# Mutations in a minibinder against a DUF218 domain-containing protein

The target was a DUF218 domain-containing protein from Gnathostomata.

Target sequence: MCNEKIRDEGNSPPLTDRSDDTDGNDVSGMDNDCKQWAQVLWNYLRLGQPLVKSDVIIGLGCHDIRVAERAATLYLENWAPWILFTGYLGNHTVGVWHQSEADVFAETATKLGVPADKIILEKKATNTGENIRFAYQTLKDNNIPAKRIILVQQPFMERRVYATYLRQWPEDKENVQAVVTSPMMEMDEYPNSHVGNMDNLIGYMLAVLERIRDYPKKGFQVEQEIFPEVYDAQRKLLQAGYQPK

Starting binder sequence: SPVPTDEEVEEIVKRLLAEQGLDPSKVTEENWRFFARVALKMLRAMGVSGENVDQLARWVEANPLDDDDPFKLPFGTDPEANRALMRQLLGQ

Predicted complex (target, then binder):
Amino acid sequence: MCNEKIRDEGNSPPLTDRSDDTDGNDVSGMDNDCKQWAQVLWNYLRLGQPLVKSDVIIGLGCHDIRVAERAATLYLENWAPWILFTGYLGNHTVGVWHQSEADVFAETATKLGVPADKIILEKKATNTGENIRFAYQTLKDNNIPAKRIILVQQPFMERRVYATYLRQWPEDKENVQAVVTSPMMEMDEYPNSHVGNMDNLIGYMLAVLERIRDYPKKGFQVEQEIFPEVYDAQRKLLQAGYQPK
Amino acid sequence: SPVPTDEEVEEIVKRLLAEQGLDPSKVTEENWRFFARVALKMLRAMGVSGENVDQLARWVEANPLDDDDPFKLPFGTDPEANRALMRQLLGQ
């Protein structure tokens, strides 16, 4: 789902080229063109799936505790009777955090009022594929039903998480339903002192887009179409000096 | 040569870290998979070889992740710099 119009070439400078201006290549202070290209990535990477009452909420570990807050809120609003948090350490927490992602997320959820005995921990996963596979095994080991699942991750990870789920969840997808969700926020609300600034976010989105392009060939995700306007936004951001993180 | 079992890899990782002067008791049931991959990256960067390194490599190859360069840790050829980084990761 896309919440903003994709600019065309005739009406506005969604593209930085030499005929429009040289300011489009200056990434200091983030200009409007870079924000528009970043917004294209954000809109593509979110899926916006509607929630369904489910057996379990699975919070996938990452460096943003707002994922745990979203999972806790969903539990408290009766979307599912269980939360599973999954994750040891990953790309953005290694060398920074001194507890597992699952432990940090569980602490956050209990402070918000989720009973500790309704939280199941999976503390070994170090990437999205392991989050999916180890979450499945942990639910099986605890005899928690998982025919309907809510997956929770950062907004720009929704598309990748869902594609990873479709490929790596160890059941026939005819026998399980999943939806993916995230903390509800606009792109400009993502930066804070814990997750970084807008430049960091652009780097994260560029890295996620590369994985969507490349990981299906490796068997890690199902294939997903990347539209021409998304490729164009990626190219412009790279030309402006942003790098995948 | 067969792929080692998970139990064998956990012990191999502890042994390889001890041989590098690192505390193997910091490798646990929860984190040994992380250290299996990180230790292999460190040891390859230092040019360390041997049967235990080969066994570790076979396990990593048989248990691929969805990220070919996990964690982007800057292990290089300097053994003391590598050990310092590893000590930080082990919580020392």

Each reported effect rests on a computed assessment of a predicted structure, and nothing was measured.

## 1. Variant F35Y

F35Y, in the binder's second helix, left predicted affinity essentially unchanged. The starting design could not be placed reliably on the target, and adding a hydroxyl to this aromatic ring did not alter that. The starting design remained the current lead.

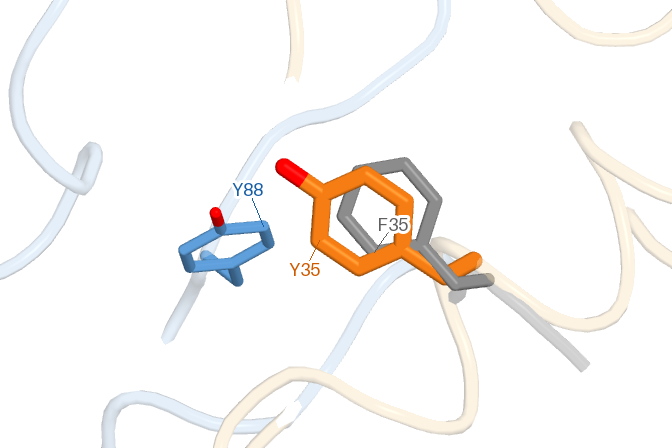
F35Y is shown with target Tyr88, with the old side chain in gray, the new one in orange and the target residue in blue. Each close-up shows one of several predicted models, with close polar atoms joined by dashes; the text goes by what most predictions agree on, which may be fewer bonds.

## 2. Variant D66P

The loop mutation D66P was computed to be unfavorable. Proline removed a negative charge and restricted the backbone, but neither design had a well-defined binding mode, so no contact could explain the decline. The mutation was not kept.

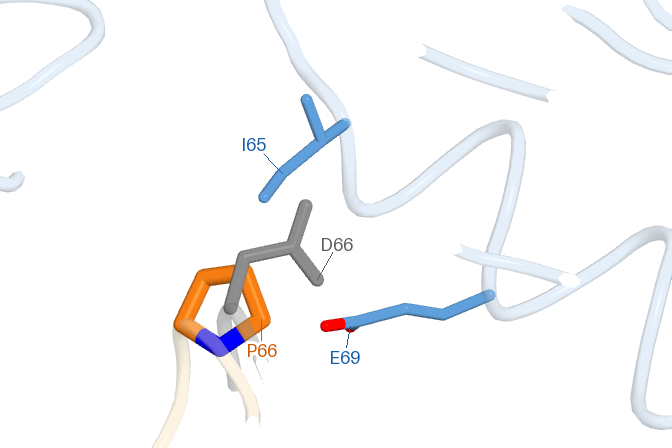
D66P is shown with target Ile65 and Glu69, with the old binder laid onto the new pose.

## 3. Variant D66L

With D66L, at the same loop position, predicted affinity increased greatly. The binder now adopted a well-defined position, in which its Leu66 lay against target Arg133 and Phe220 and made a backbone hydrogen bond to target Gln168.

Leucine can cover an aromatic ring and the aliphatic part of an arginine without burying a charge. This probably suited the site better than the short, charged aspartate or the compact proline ring. The variant became the current lead.

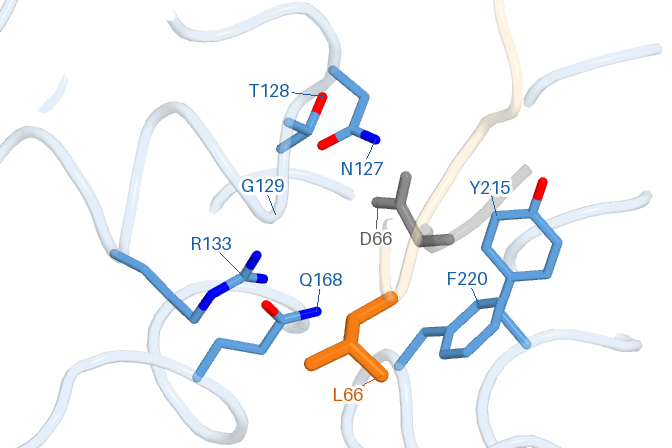
D66L is shown among target residues including Arg133, Gln168 and Phe220.

## 4. Variant E30S and L65D

The paired loop mutations E30S and L65D were expected to hurt binding severely. In the current lead, binder Glu30 formed a salt bridge with target Lys123, while binder Leu65 only grazed target Thr126, Asn127, Glu130 and Arg133. The variant had no reliable placement.

Serine could not preserve the salt bridge, and an aspartate at position 65 may have been repelled by target Glu130. The two effects could not be separated, and both mutations were dropped.

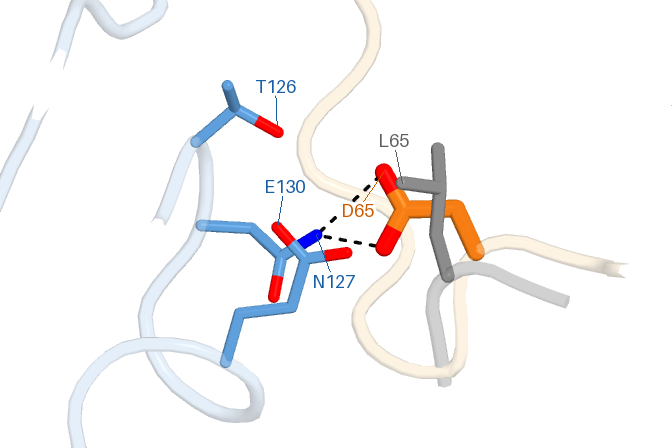
L65D is shown with target Thr126, Asn127 and Glu130.

## 5. Variant R33M

Predicted affinity was much lower with R33M, in the second helix. Binder Arg33 had sat close to the like charge of target Lys124, so a neutral side chain might have relieved repulsion. Instead, the modelled complex became uncertain, a result the contacts did not explain. The D66L design remained the current lead.

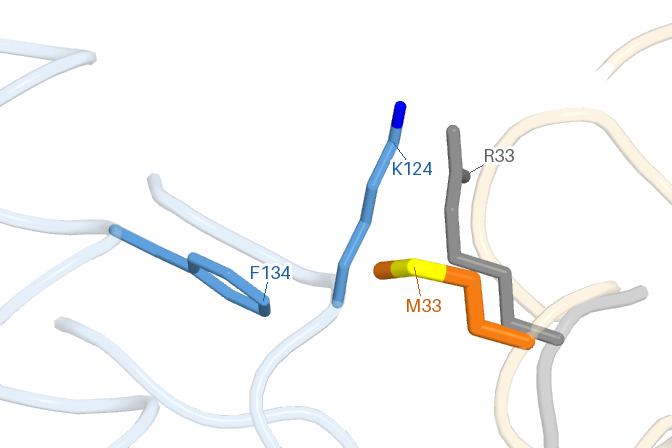
R33M is shown with target Lys124 and Phe134.

## 6. Variant S49T and L85K

Together, S49T in a loop and L85K in the fourth helix were computed to be favorable. Neither position made consistent contact with the target before or after mutation, but the interface shifted elsewhere. Packing was lost between binder Pro70 and target Asn91, binder Phe71 and target Thr126, and binder Leu73 and target Val94. Binder Lys72 also came near the positive charge of target Arg211.

These shifts did not account for the gain, which may have arisen indirectly through the binder's conformation and could not be assigned to either mutation. Both joined D66L in the current lead.

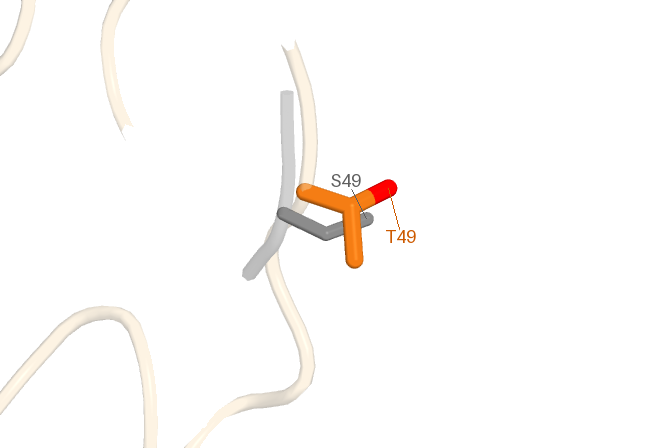
S49T is shown, with no target residue close enough to be drawn.

## 7. Variant F71Q

F71Q sharply decreased predicted affinity. The binder's loop residue Phe71 had only brushed target Val94, yet with glutamine there the binder had no clear position on the target. So light a contact was a poor explanation for the loss, and the ring may instead have supported the shape of its own loop. Phenylalanine was retained.

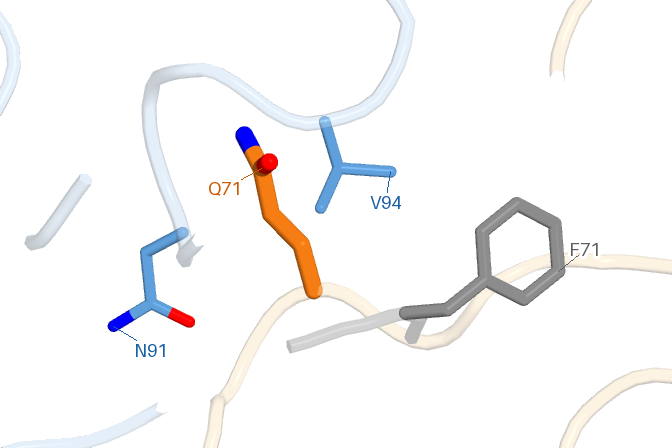
F71Q is shown with target Asn91 and Val94, with the variant laid onto the earlier design's pose.

## 8. Variant N31I

N31I, in the second helix, was computed to be strongly unfavorable. Binder Asn31 had both rested against target Tyr88 and hydrogen-bonded to it, whereas the variant gave no dependable complex. Isoleucine has no polar side-chain group and branches close to the backbone, so either the missing hydrogen bond or a poorer fit may have been responsible. The current lead was unchanged.

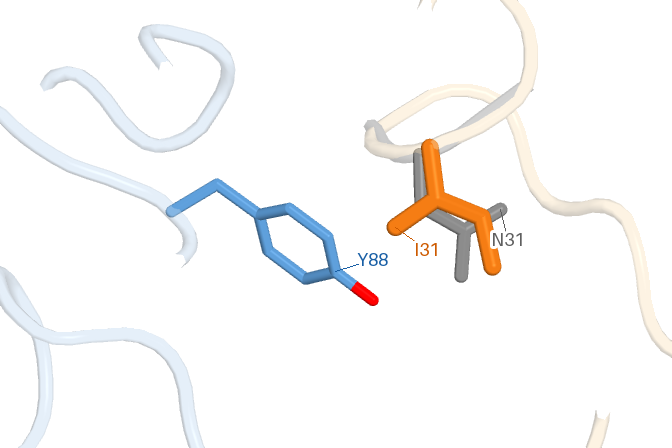
N31I is shown with target Tyr88.

## 9. Variant E30D and D67S

Combining the loop mutations E30D and D67S gave far lower predicted affinity. Binder Glu30 had lain against target Lys123 and formed a salt bridge with it. Binder Asp67 had fitted against target Asn127, Thr128 and Gly129, with a hydrogen bond to the Gly129 backbone and a salt bridge to target Arg160. No defined binding mode remained in the variant.

Aspartate kept the charge at position 30 but shortened its reach, while serine removed the charge at position 67. Either could have caused the loss, and neither was carried forward.

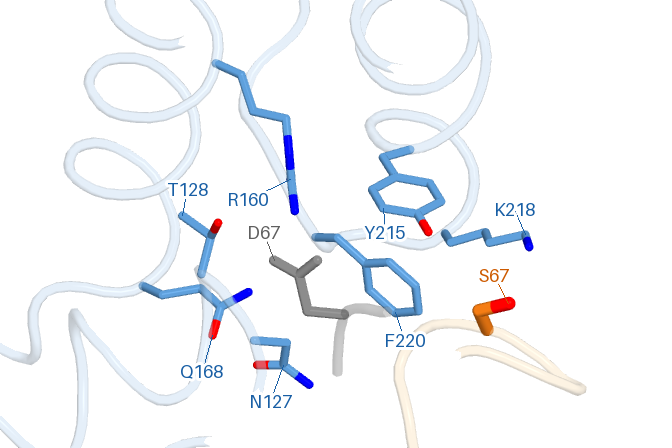
D67S is shown with target residues including Asn127, Thr128 and Arg160, with the variant laid onto the earlier design's pose.

## 10. Variant E30K

The charge reversal E30K was expected to hurt binding greatly. It replaced the acidic partner of target Lys123 with another lysine, and the binder's placement became uncertain. Turning an attraction into a repulsion was the likely cause, consistent with the losses in both double mutants that altered this position. Binder Glu30 was kept.

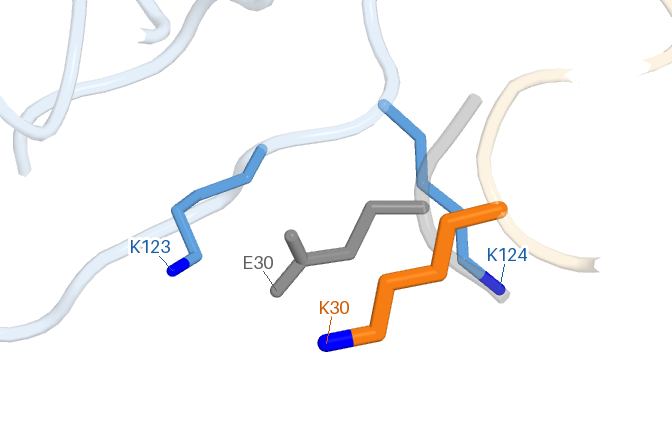
E30K is shown with target Lys123 and Lys124.

## 11. Variant D67E

Predicted affinity decreased steeply with D67E. Binder Asp67 had engaged both the backbone of target Gly129 and the charge of target Arg160, but the glutamate variant could not be positioned with confidence.

Because the charge was preserved, the result pointed to geometry. Target Gly129 lay at the start of a helix, where exposed backbone amides often accommodate a precisely placed carboxylate, and an extra methylene may have pushed that group out of register. The mutation was discarded.

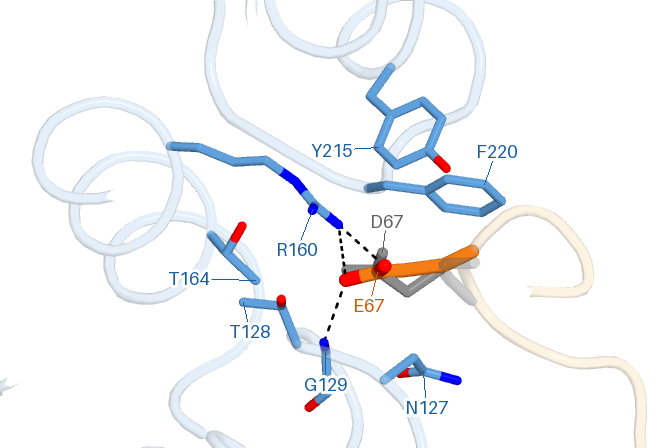
D67E is shown among target residues including Asn127, Thr128, Gly129 and Arg160.

## 12. Variant L66V

L66V was computed to be highly unfavorable. The defined complex, in which binder Leu66 met target Arg133 and Phe220, was no longer obtained. Valine is also hydrophobic, but it is shorter and beta-branched, so it probably could not span the same surface. Taken with aspartate and proline at this position, the result suggested a need for reach as well as nonpolar character. Leucine stayed in the current lead.

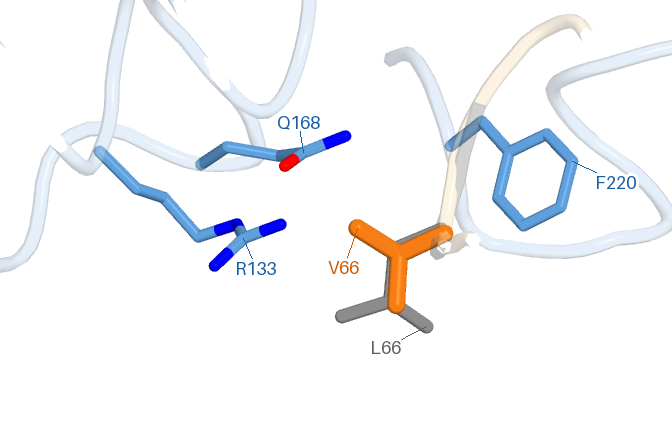
L66V is shown with target Arg133, Gln168 and Phe220.

## 13. Variant D67P

With D67P, predicted affinity was far lower than for the current lead. Proline removed the carboxylate that had paired with target Arg160 beside the Gly129 backbone, and the binder had no settled position. The ring may also have distorted the loop, although the loss of a well-placed acid would fit every replacement tried here. Binder Asp67 was retained.

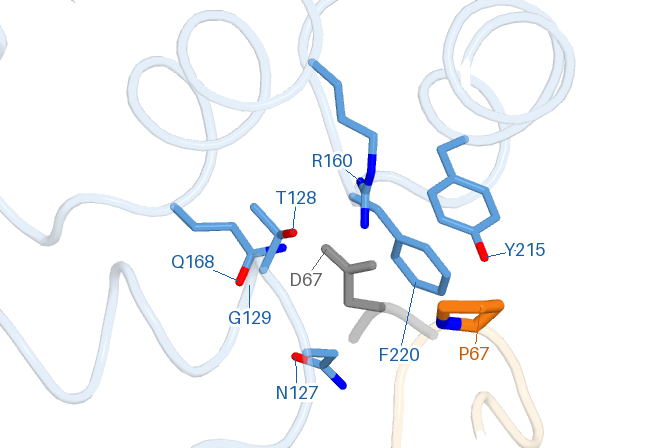
D67P is shown with target residues including Asn127, Gly129 and Arg160, with the variant laid onto the earlier design's pose.

## 14. Variant R33M

R33M, this time made in the design carrying S49T and L85K as well as D66L, was expected to help binding. Binder Arg33 had been close to the positive charge of target Lys124, whereas Met33 nestled against Lys124 and target Phe134. Binder Glu30 also came near the like charge of target Asp103.

Methionine plausibly exchanged repulsion for nonpolar contact with the lysine's aliphatic chain and the aromatic ring. That chemistry was not sufficient by itself, because the same mutation had been strongly unfavorable in variant 5. The backgrounds differed only by S49T and L85K, and the contacts did not reveal why these mattered. The variant became the current lead.

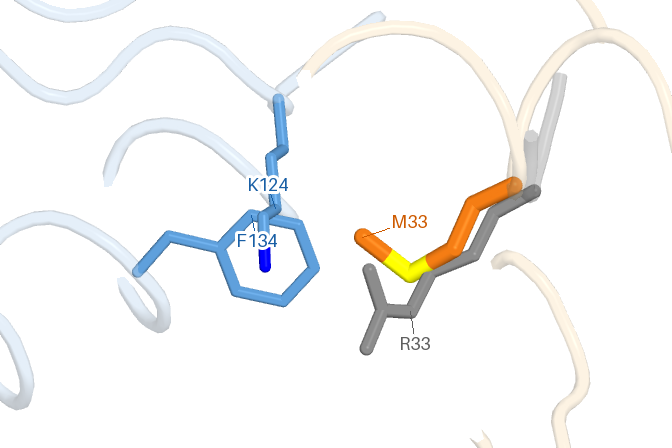
R33M is shown beside target Lys124 and Phe134.

## 15. Variant R37Y

R37Y, in the second helix, caused a large decrease in predicted affinity. Binder Arg37 had made only glancing contact with target Glu130, yet the tyrosine variant lacked a reliable placement. A lost long-range attraction or a poorly accommodated ring could have contributed, but the contact alone did not explain the size of the effect. The mutation was not kept.

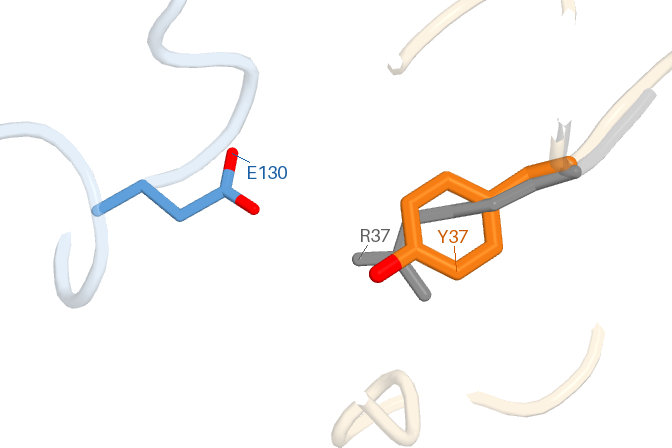
R37Y is shown with target Glu130, with the variant laid onto the earlier design's pose.

## Final design and preferences of the target

The best design was variant 14, which carried R33M, S49T, D66L and L85K. Its predicted affinity was far higher than that of the starting design, and its interface was modelled with confidence.

Final binder sequence: SPVPTDEEVEEIVKRLLAEQGLDPSKVTEENWMFFARVALKMLRAMGVTGENVDQLARWVEANPLLDDDPFKLPFGTDPEANRAKMRQLLGQ

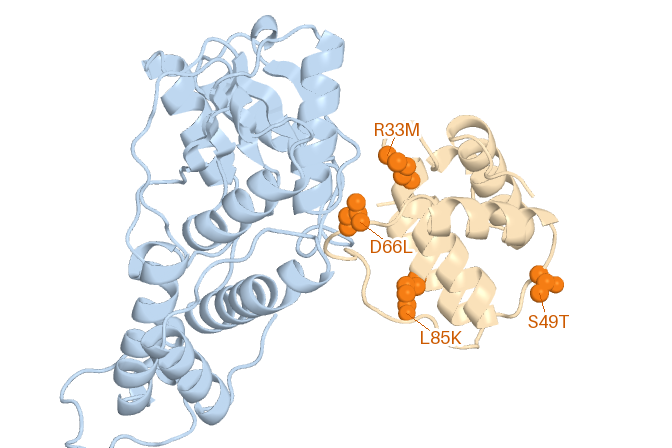
The final complex is shown with the target in pale blue, the binder in pale orange and the side chains that differ from the start as orange spheres.

The predictions favored an interface carried by two binder segments. In the first, a loop, they called for leucine at position 66 against target Arg133 and Phe220, and aspartate at position 67 to meet the target's Gly129 backbone and Arg160. Binder Asp68 added salt bridges to target Arg160 and Arg211 and hydrogen bonds to target Asn91, Asn127 and Tyr215, while binder Pro70 rested on target Gly90 and Thr126. Neither of these last two binder positions was tested by mutation.

In the second segment, around the start of the second helix, the favored design paired binder Glu29 and Glu30 with target Lys124 and Lys123, respectively. It placed the small, polar binder Asn31 against target Tyr88, and the aromatic binder Phe34 against target Tyr88, Val94 and Thr126, although positions 29 and 34 were never varied. Methionine at binder position 33 was favored only in the presence of S49T and L85K.

The predictions argued against a shorter side chain at binder position 66, a longer acid or proline at 67, a positive charge at 30 and isoleucine at 31. They also favored keeping binder Phe71 and Arg37, whose light contact with the target did not make them safe to replace.